Mutating a nanobody against a Streptomyces YCII-related protein

The starting design was a 125-residue nanobody, modelled against a helical face and neighbouring strand of a YCII-related domain-containing protein from Streptomyces.

Target: MYLVHLRLLPHPEGEQLPASTAALLTQGRDADADRIEHVSLHADAQPCPVVGVYVQAANLERAEAAAERAWTRAVVAHPPLAQWKLLSAEVPLLRPDLDE

Starting nanobody: QVQLVESGGGSVQAGGSLRLSCAASGSTFSIEAMGWFRQAPGKEREGVAALMKSDGDTYYANSVKGRFTVSLDNAKNTVYLQMNSLKPEDTALYYCAALERRSGRLGAINFTIYWGQGTQVTVSA

Modelled complex:
Amino acid sequence: MYLVHLRLLPHPEGEQLPASTAALLTQGRDADADRIEHVSLHADAQPCPVVGVYVQAANLERAEAAAERAWTRAVVAHPPLAQWKLLSAEVPLLRPDLDE
Amino acid sequence: QVQLVESGGGSVQAGGSLRLSCAASGSTFSIEAMGWFRQAPGKEREGVAALMKSDGDTYYANSVKGRFTVSLDNAKNTVYLQMNSLKPEDTALYYCAALERRSGRLGAINFTIYWGQGTQVTVSA
Repeated sequence: MYLVHLRLLPHPEGEQLPASTAALLTQGRDADADRIEHVSLHADAQPCPVVGVYVQAANLERAEAAAERAWTRAVVAHPPLAQWKLLSAEVPLLRPDLDE
Repeated sequence: QVQLVESGGGSVQAGGSLRLSCAASGSTFSIEAMGWFRQAPGKEREGVAALMKSDGDTYYANSVKGRFTVSLDNAKNTVYLQMNSLKPEDTALYYCAALERRSGRLGAINFTIYWGQGTQVTVSA
């Protein structure tokens, strides 16, 4: 299990990240290889909004890719999300080096 | 910078099939996903199906799963929507959409949505 932080630029008009964003990130998947288990929204995080994406994946690189793809799918499903530009999709504190 | 041209709409009786096509042209190398939205009179535009170019991953609205199939011809930058077992509730203006992903200043990722003009699908009882 990996935690990936999606760091977003604030909305240009100051709007808050919609609460529905978490559901959009977890729905509509056809691929089973990497699973999004949970999403946490940190709309008030400083200096920028953060979305925490918990991914069951084989490695860190796959987890980060799966989280970014989930954001892309969410934007496709709900185009107003494109107003929050994606700065990064990174595992912030976890090193999986003991895994192998 | 991206132009989307839809085709394949029309009228059909319930239970029938239609296939929509949407060809993207222009600066298409940054297109990451293509898909279909629809809007019925008096309703909000809703997502129907989408496909990511990088891995072929797909998304479907629950109302169309098992009946609609999205596919992509990468060489032609053309997305298709095969619509089977059509119902009167599927009557709507269907829009093609393309999602462009670009790295902006400071490394931020910008998404831009391009929309087609729409093609009418009418399903009679």

Residues are numbered sequentially along each chain, not by an antibody scheme. All structures and binding changes here were predicted computationally, and none was checked by measurement.

On the target's helical face, binder E32 (CDR1) lay against T72, while CDR2 placed A50 on V76, M52 on T72 and R73, and Y59 on A77. From CDR3, L99 covered target V75 and V76, and F111 covered W71, T72 and V75. Binder I113 and framework residues F37 and W115 gathered around target P79. Binder A108, I109 and N110 ran alongside target L87, L86 and K85, with a backbone hydrogen bond between I109 and L86. Salt bridges joined binder D57 to target R73 and binder R101 to target E68.

Variant 1. F111V, in CDR3, underperformed the starting design in silico. The phenylalanine had spanned target W71, T72 and V75, and with valine no reliable binding pose emerged. A short, branched side chain probably could not reach across that patch.

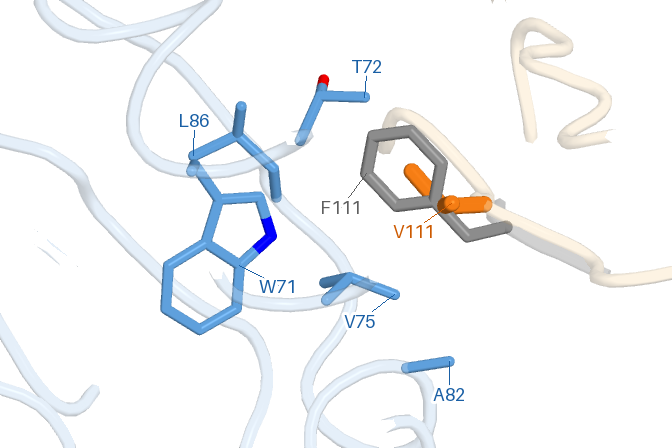
Binder F111V near target W71, T72 and V75, with the old side chain gray, the new one orange and target residues blue. These views use one predicted model apiece and draw its polar contacts as dashes; some don't hold up in repeat predictions, and the text doesn't count them.

Variant 2. L99I, in CDR3, left computed binding about level and was not kept. Isoleucine rested on target V75 and V76 as leucine had, suggesting that this greasy spot accepted either shape at the same size.

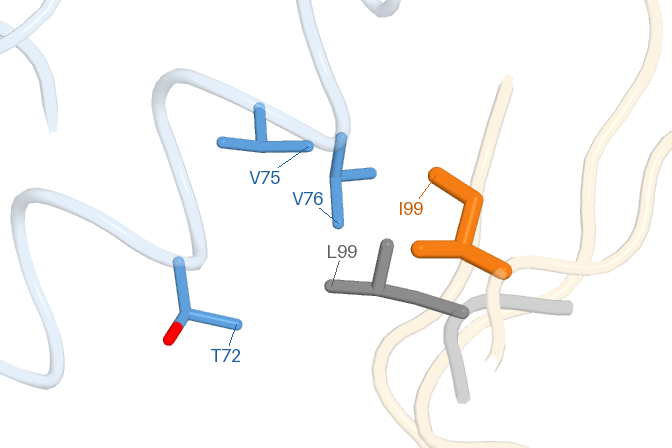
Binder L99I beside target T72, V75 and V76.

Variant 3. For R101Y, in CDR3, the predicted effect was negative. Arginine had formed a salt bridge with target E68, which neutral tyrosine cannot do. The variant could not be placed with confidence, plausibly because that pairing helped anchor the starting design.

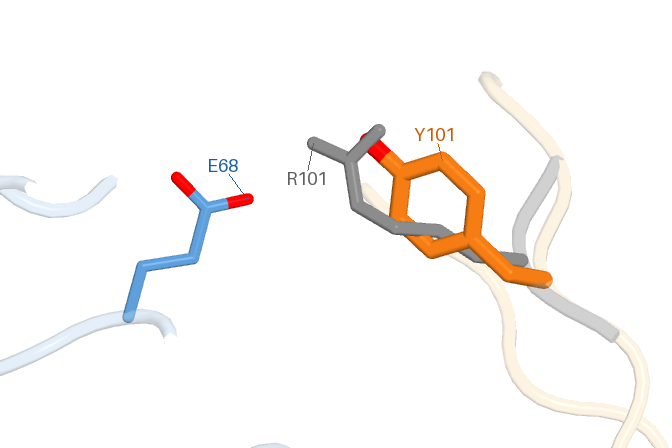
Binder R101Y with target E68.

Variant 4. D55R and Y59Q, both in CDR2, came out far ahead in the prediction and were carried forward. Binder D55 had only grazed target R69, whereas R55 formed a salt bridge with target D32 and lay against R69 despite their like charges. Q59 gave up the tyrosine's packing on target A77 and only brushed the helix. The bridge from binder D57 to target R73 disappeared, as did binder F111's contact with W71. The new charge pair was a likely source of the gain, but neither mutation was tested alone.

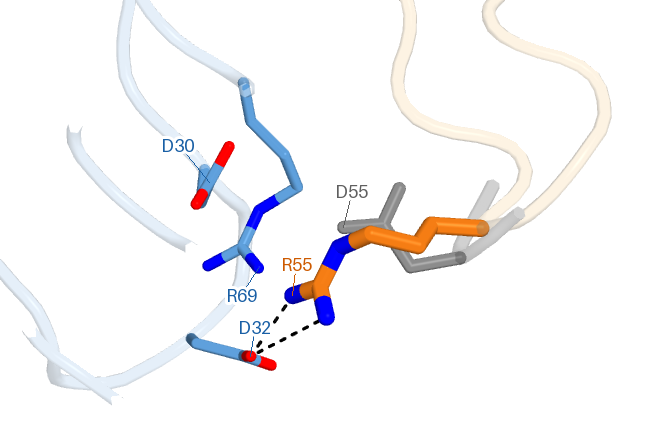
Binder D55R among target D30, D32 and R69.

Variant 5. With E32F, in CDR1, computed binding went down sharply from the best design so far. The binder's glutamate had sat against target T72, and the variant had no dependable pose. A rigid ring may have been too bulky there, or the acid may have mattered.

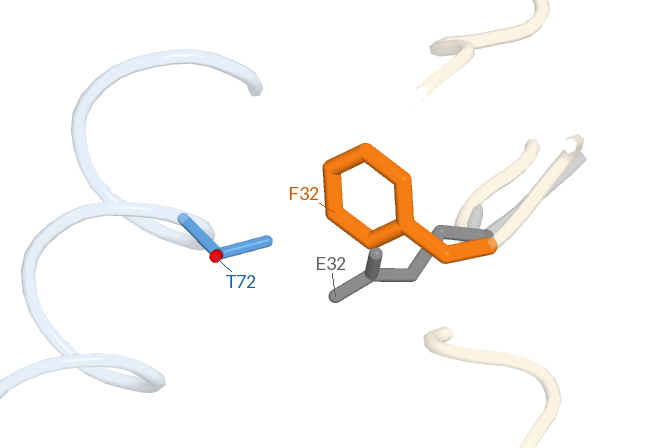
Binder E32F next to target T72.

Variant 6. A108Q, in CDR3, outperformed the best design so far in silico and replaced it. Alanine had reached only target L87, while glutamine also lay against L9 and K85. The longer side chain apparently covered more surface beside the strand, with a polar tip that could tolerate solvent.

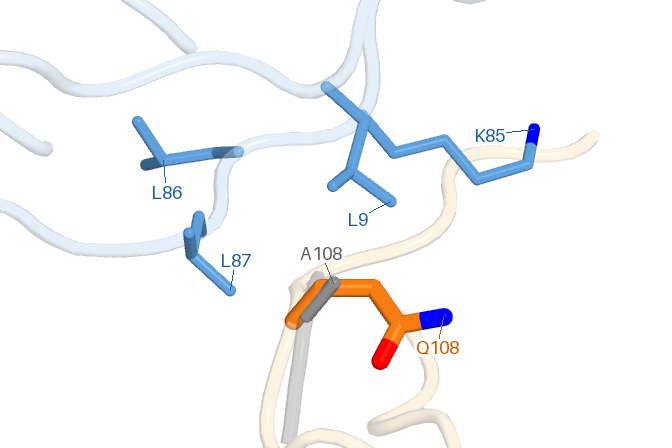
Binder A108Q with target L9, K85, L86 and L87.

Variant 7. Q59E in CDR2 with F111H in CDR3 came out behind in the prediction. Binder Q59 had by now settled against target R73, but glutamate only skimmed G28, R29 and R73, forming no salt bridge. Histidine kept target V75 and traded T72 for A82. Binder E32 regained contact with T72, while Q108 lost K85. Either mutation could have caused the decline.

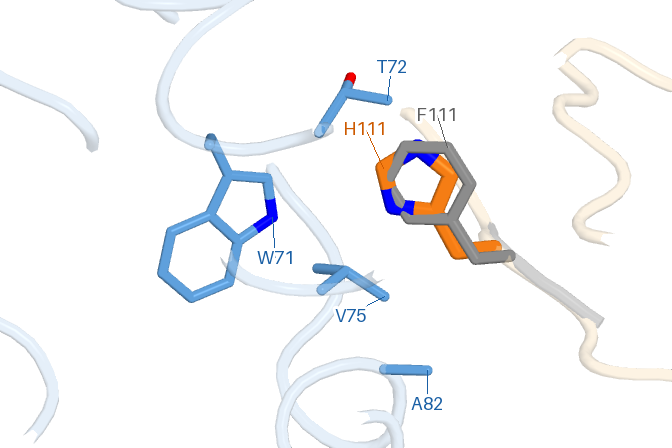
Binder F111H with target W71, T72, V75 and A82.

Variant 8. L106I, in CDR3, made no appreciable difference to predicted binding and was set aside. Leucine had no lasting contact with the target. Isoleucine reached target L87, but binder M52 slipped off V76, so the gain and loss may have cancelled.

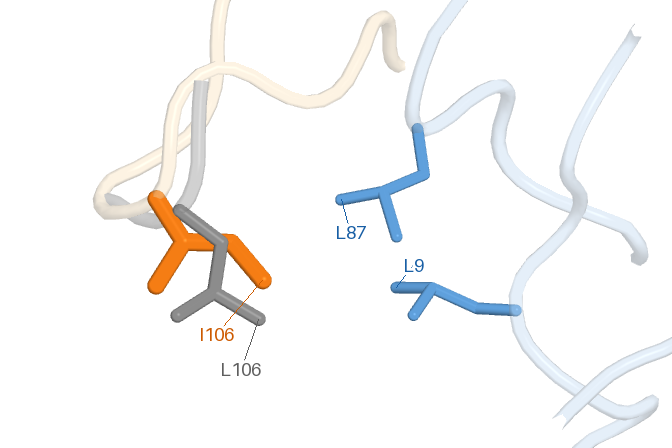
Binder L106I near target L9 and L87.

Variant 9. Computed binding went up with I113F, in CDR3, which became the best design so far. Isoleucine had touched only target P79, and phenylalanine extended to V75 as well. Aromatic rings pack well against proline, and the wider hydrophobic cover seemed to outweigh binder M52's lost contact with target T72.

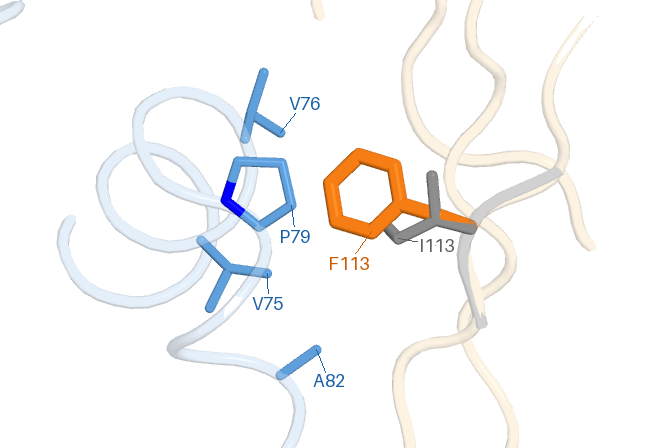
Binder I113F with target V75, V76, P79 and A82.

Variant 10. E32L in CDR1 with G107Q in CDR3 had a strongly negative predicted effect. Leucine pressed on target T72, which the glutamate was now scarcely touching, and binder M52 returned to T72 too. Position 107 stayed at the fringe of target L87. Binder Q59 lost a hydrogen bond to the backbone of target R73, but the contacts hardly explained so large a drop.

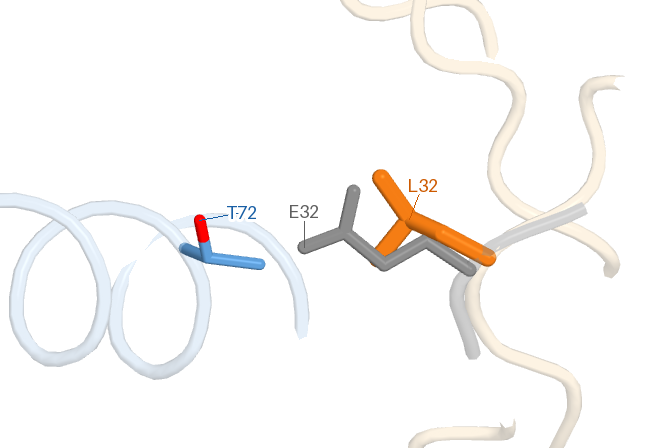
Binder E32L beside target T72.

Variant 11. D57N, in CDR2, underperformed in silico. The aspartate had only glanced off target A31, whereas asparagine hydrogen-bonded to D30 and the backbone of R29. Binder M52 also regained target T72. These added contacts left the decline unexplained, and showed that more hydrogen bonds need not improve a prediction.

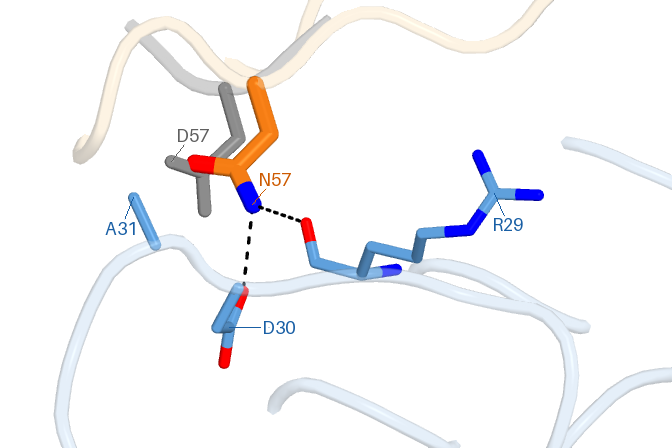
Binder D57N by target R29, D30 and A31.

Variant 12. Computed binding went down with G107D, in CDR3. Like glycine, aspartate made only marginal contact with target L87. Binder M52 picked up target T72, but Q108 let go of K85. Since both replacements of G107 appeared in weaker predictions, the loop may have depended on glycine's backbone freedom.

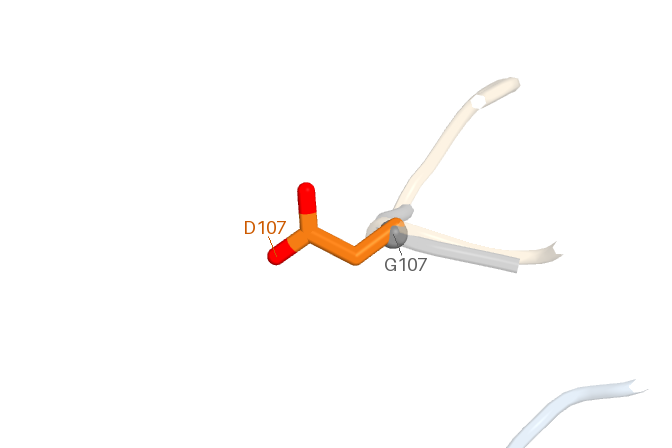
Binder G107D, with no target residue near enough to be drawn.

Variant 13. T58R in CDR2, with I109W and F111Q in CDR3, came out ahead in the prediction, and all three were kept. Position 58 stayed clear of the target before and after. W109 preserved isoleucine's packing and backbone hydrogen bond with target L86, and its larger ring also reached E68 and W71. Q111 replaced packing on target T72 and V75 with hydrogen bonds to W71 and T72. Binder E32 regained T72, while Q59 lost its hydrogen bond to R73, R101 its bridge to E68, and N110 its contact with K85. The tryptophan and glutamine may have complemented each other around W71, but their contributions were not separated.

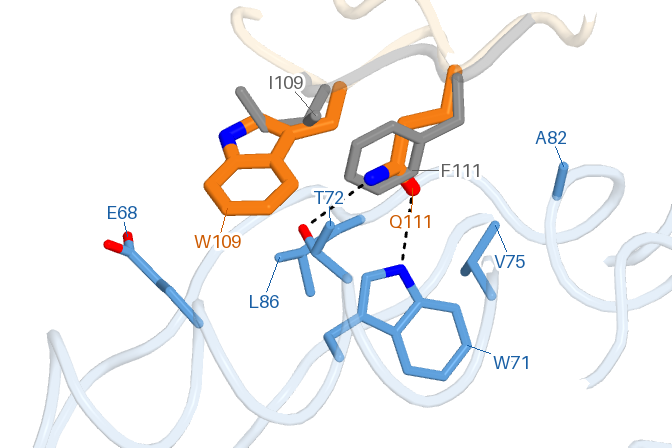
Binder I109W and F111Q with target E68, W71, T72, V75, A82 and L86.

Variant 14. R55T in CDR2 with L99Y in CDR3 fell far behind the best design so far in the prediction, and gave no trustworthy pose. Threonine could not keep the arginine's salt bridge to target D32, and tyrosine may have crowded the spot where leucine met target V75.

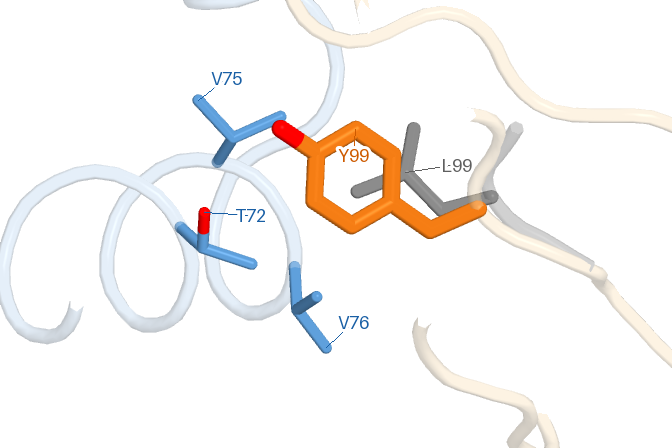
Binder L99Y, laid onto the earlier design's pose, with target T72, V75 and V76.

Variant 15. For R55D in CDR2, with Q111H and F113V in CDR3, the predicted effect was markedly negative. Aspartate lost the bridge to target D32 and only brushed R29 and R69. Histidine lay on target V75 and A82 without the glutamine's hydrogen bonds, and valine kept P79 but fell short of V75. Binder M52 also lost target V76, and W109 lost W71. With so much undone at once, no single cause stood out.

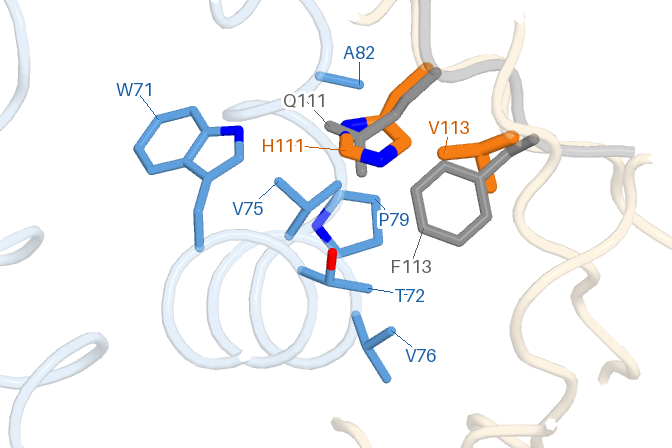
Binder Q111H and F113V with target W71, T72, V75, V76, P79 and A82.

Variant 16. Q59Y in CDR2, with W109L and F113I in CDR3, underperformed badly in silico, and its placement was uncertain. Tyrosine replaced the glutamine resting on target R73. The CDR3 mutations removed the rings that had linked target L86 to E68 and W71, and P79 to V75. Smaller aliphatic side chains probably covered less of those surfaces.

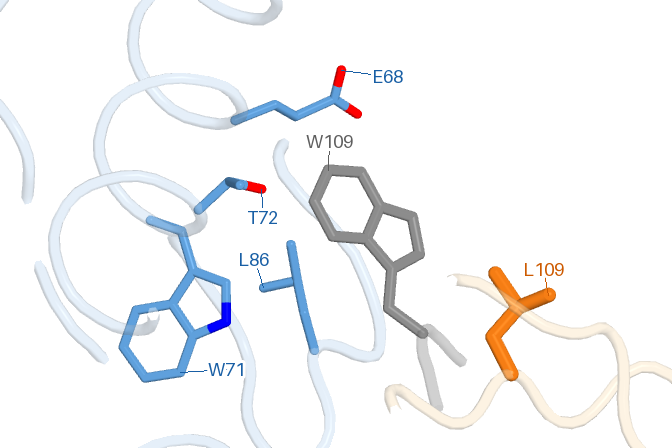
Binder W109L, laid onto the earlier design's pose, with target E68, W71, T72 and L86.

Variant 17. Computed binding dropped steeply with A50M in CDR2 plus L99W and L106M in CDR3. Binder A50 had been just within reach of target V76, L99 had sat on V75, and L106 had skirted L9 and L87. No convincing pose was found, perhaps because enlarging both 50 and 99 overfilled the space against the helix.

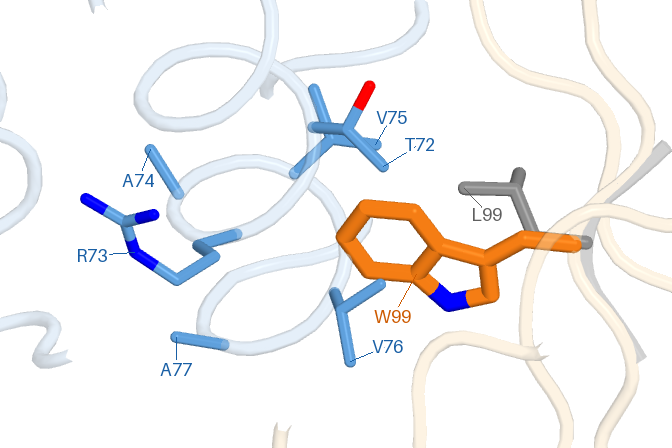
Binder L99W, laid onto the earlier design's pose, with target T72 through A77.

Variant 18. A33R in CDR1 with R55N in CDR2 came out far behind in the prediction, without a settled pose. Binder A33 had lightly touched target V76, a hydrophobic neighbour that would seem ill-suited to a long, charged side chain. Asparagine at 55 also removed the charge that paired with target D32.

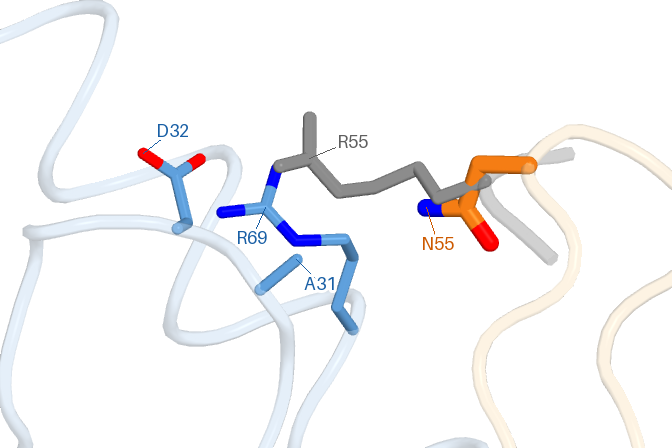
Binder R55N, laid onto the earlier design's pose, with target A31, D32 and R69.

Variant 19. L99V with F113W, both in CDR3, had a large negative predicted effect and yielded no reliable complex. Both original residues had rested on target V75, with F113 also on P79. Valine may have left a gap, or tryptophan may have been too large.

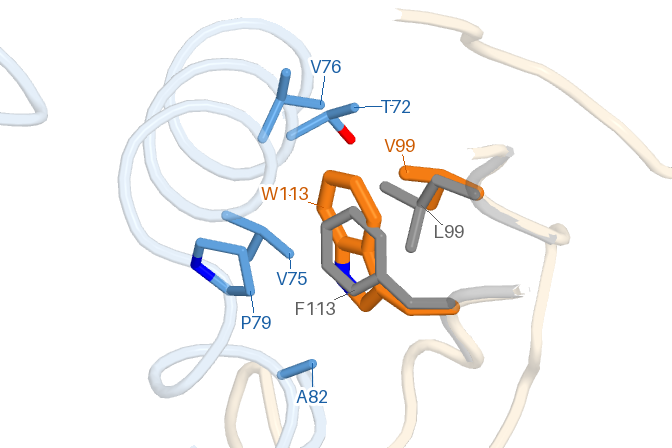
Binder F113W and L99V, laid onto the earlier design's pose, with target T72, V75, V76, P79 and A82.

The best design overall was variant 13, carrying D55R, T58R, Y59Q, A108Q, I109W, F111Q and I113F. It far outperformed the start in silico, and its interface was predicted with confidence.

Final nanobody: QVQLVESGGGSVQAGGSLRLSCAASGSTFSIEAMGWFRQAPGKEREGVAALMKSRGDRQYANSVKGRFTVSLDNAKNTVYLQMNSLKPEDTALYYCAALERRSGRLGQWNQTFYWGQGTQVTVSA

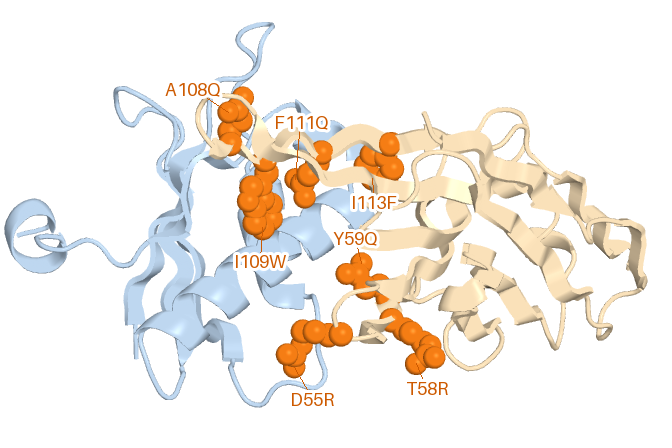
The whole final complex, with the target pale blue, the binder pale orange and side chains that differ from the start as orange spheres.

Against this target, the predictions favored fitted hydrophobic cover of V75, V76 and P79: a leucine-sized residue at binder 99 and phenylalanine at 113, supported by M52, F37 and W115. Along the target's L86–L87 strand, they favored glutamine at binder 108 and a backbone hydrogen bond from 109. The best combination had tryptophan at 109 reaching target W71 and glutamine at 111 hydrogen-bonding to W71 and T72. It also had arginine at binder 55 pairing with target D32, and glutamine at 59 against R73.

The predictions disfavored the single mutations E32F, D57N and G107D, as well as F111V and R101Y in the starting design. Variants that removed R55, put histidine at 111, replaced F113, or moved 99 away from leucine's size also fared worse, although each carried other mutations. New contacts alone did not ensure better predicted binding.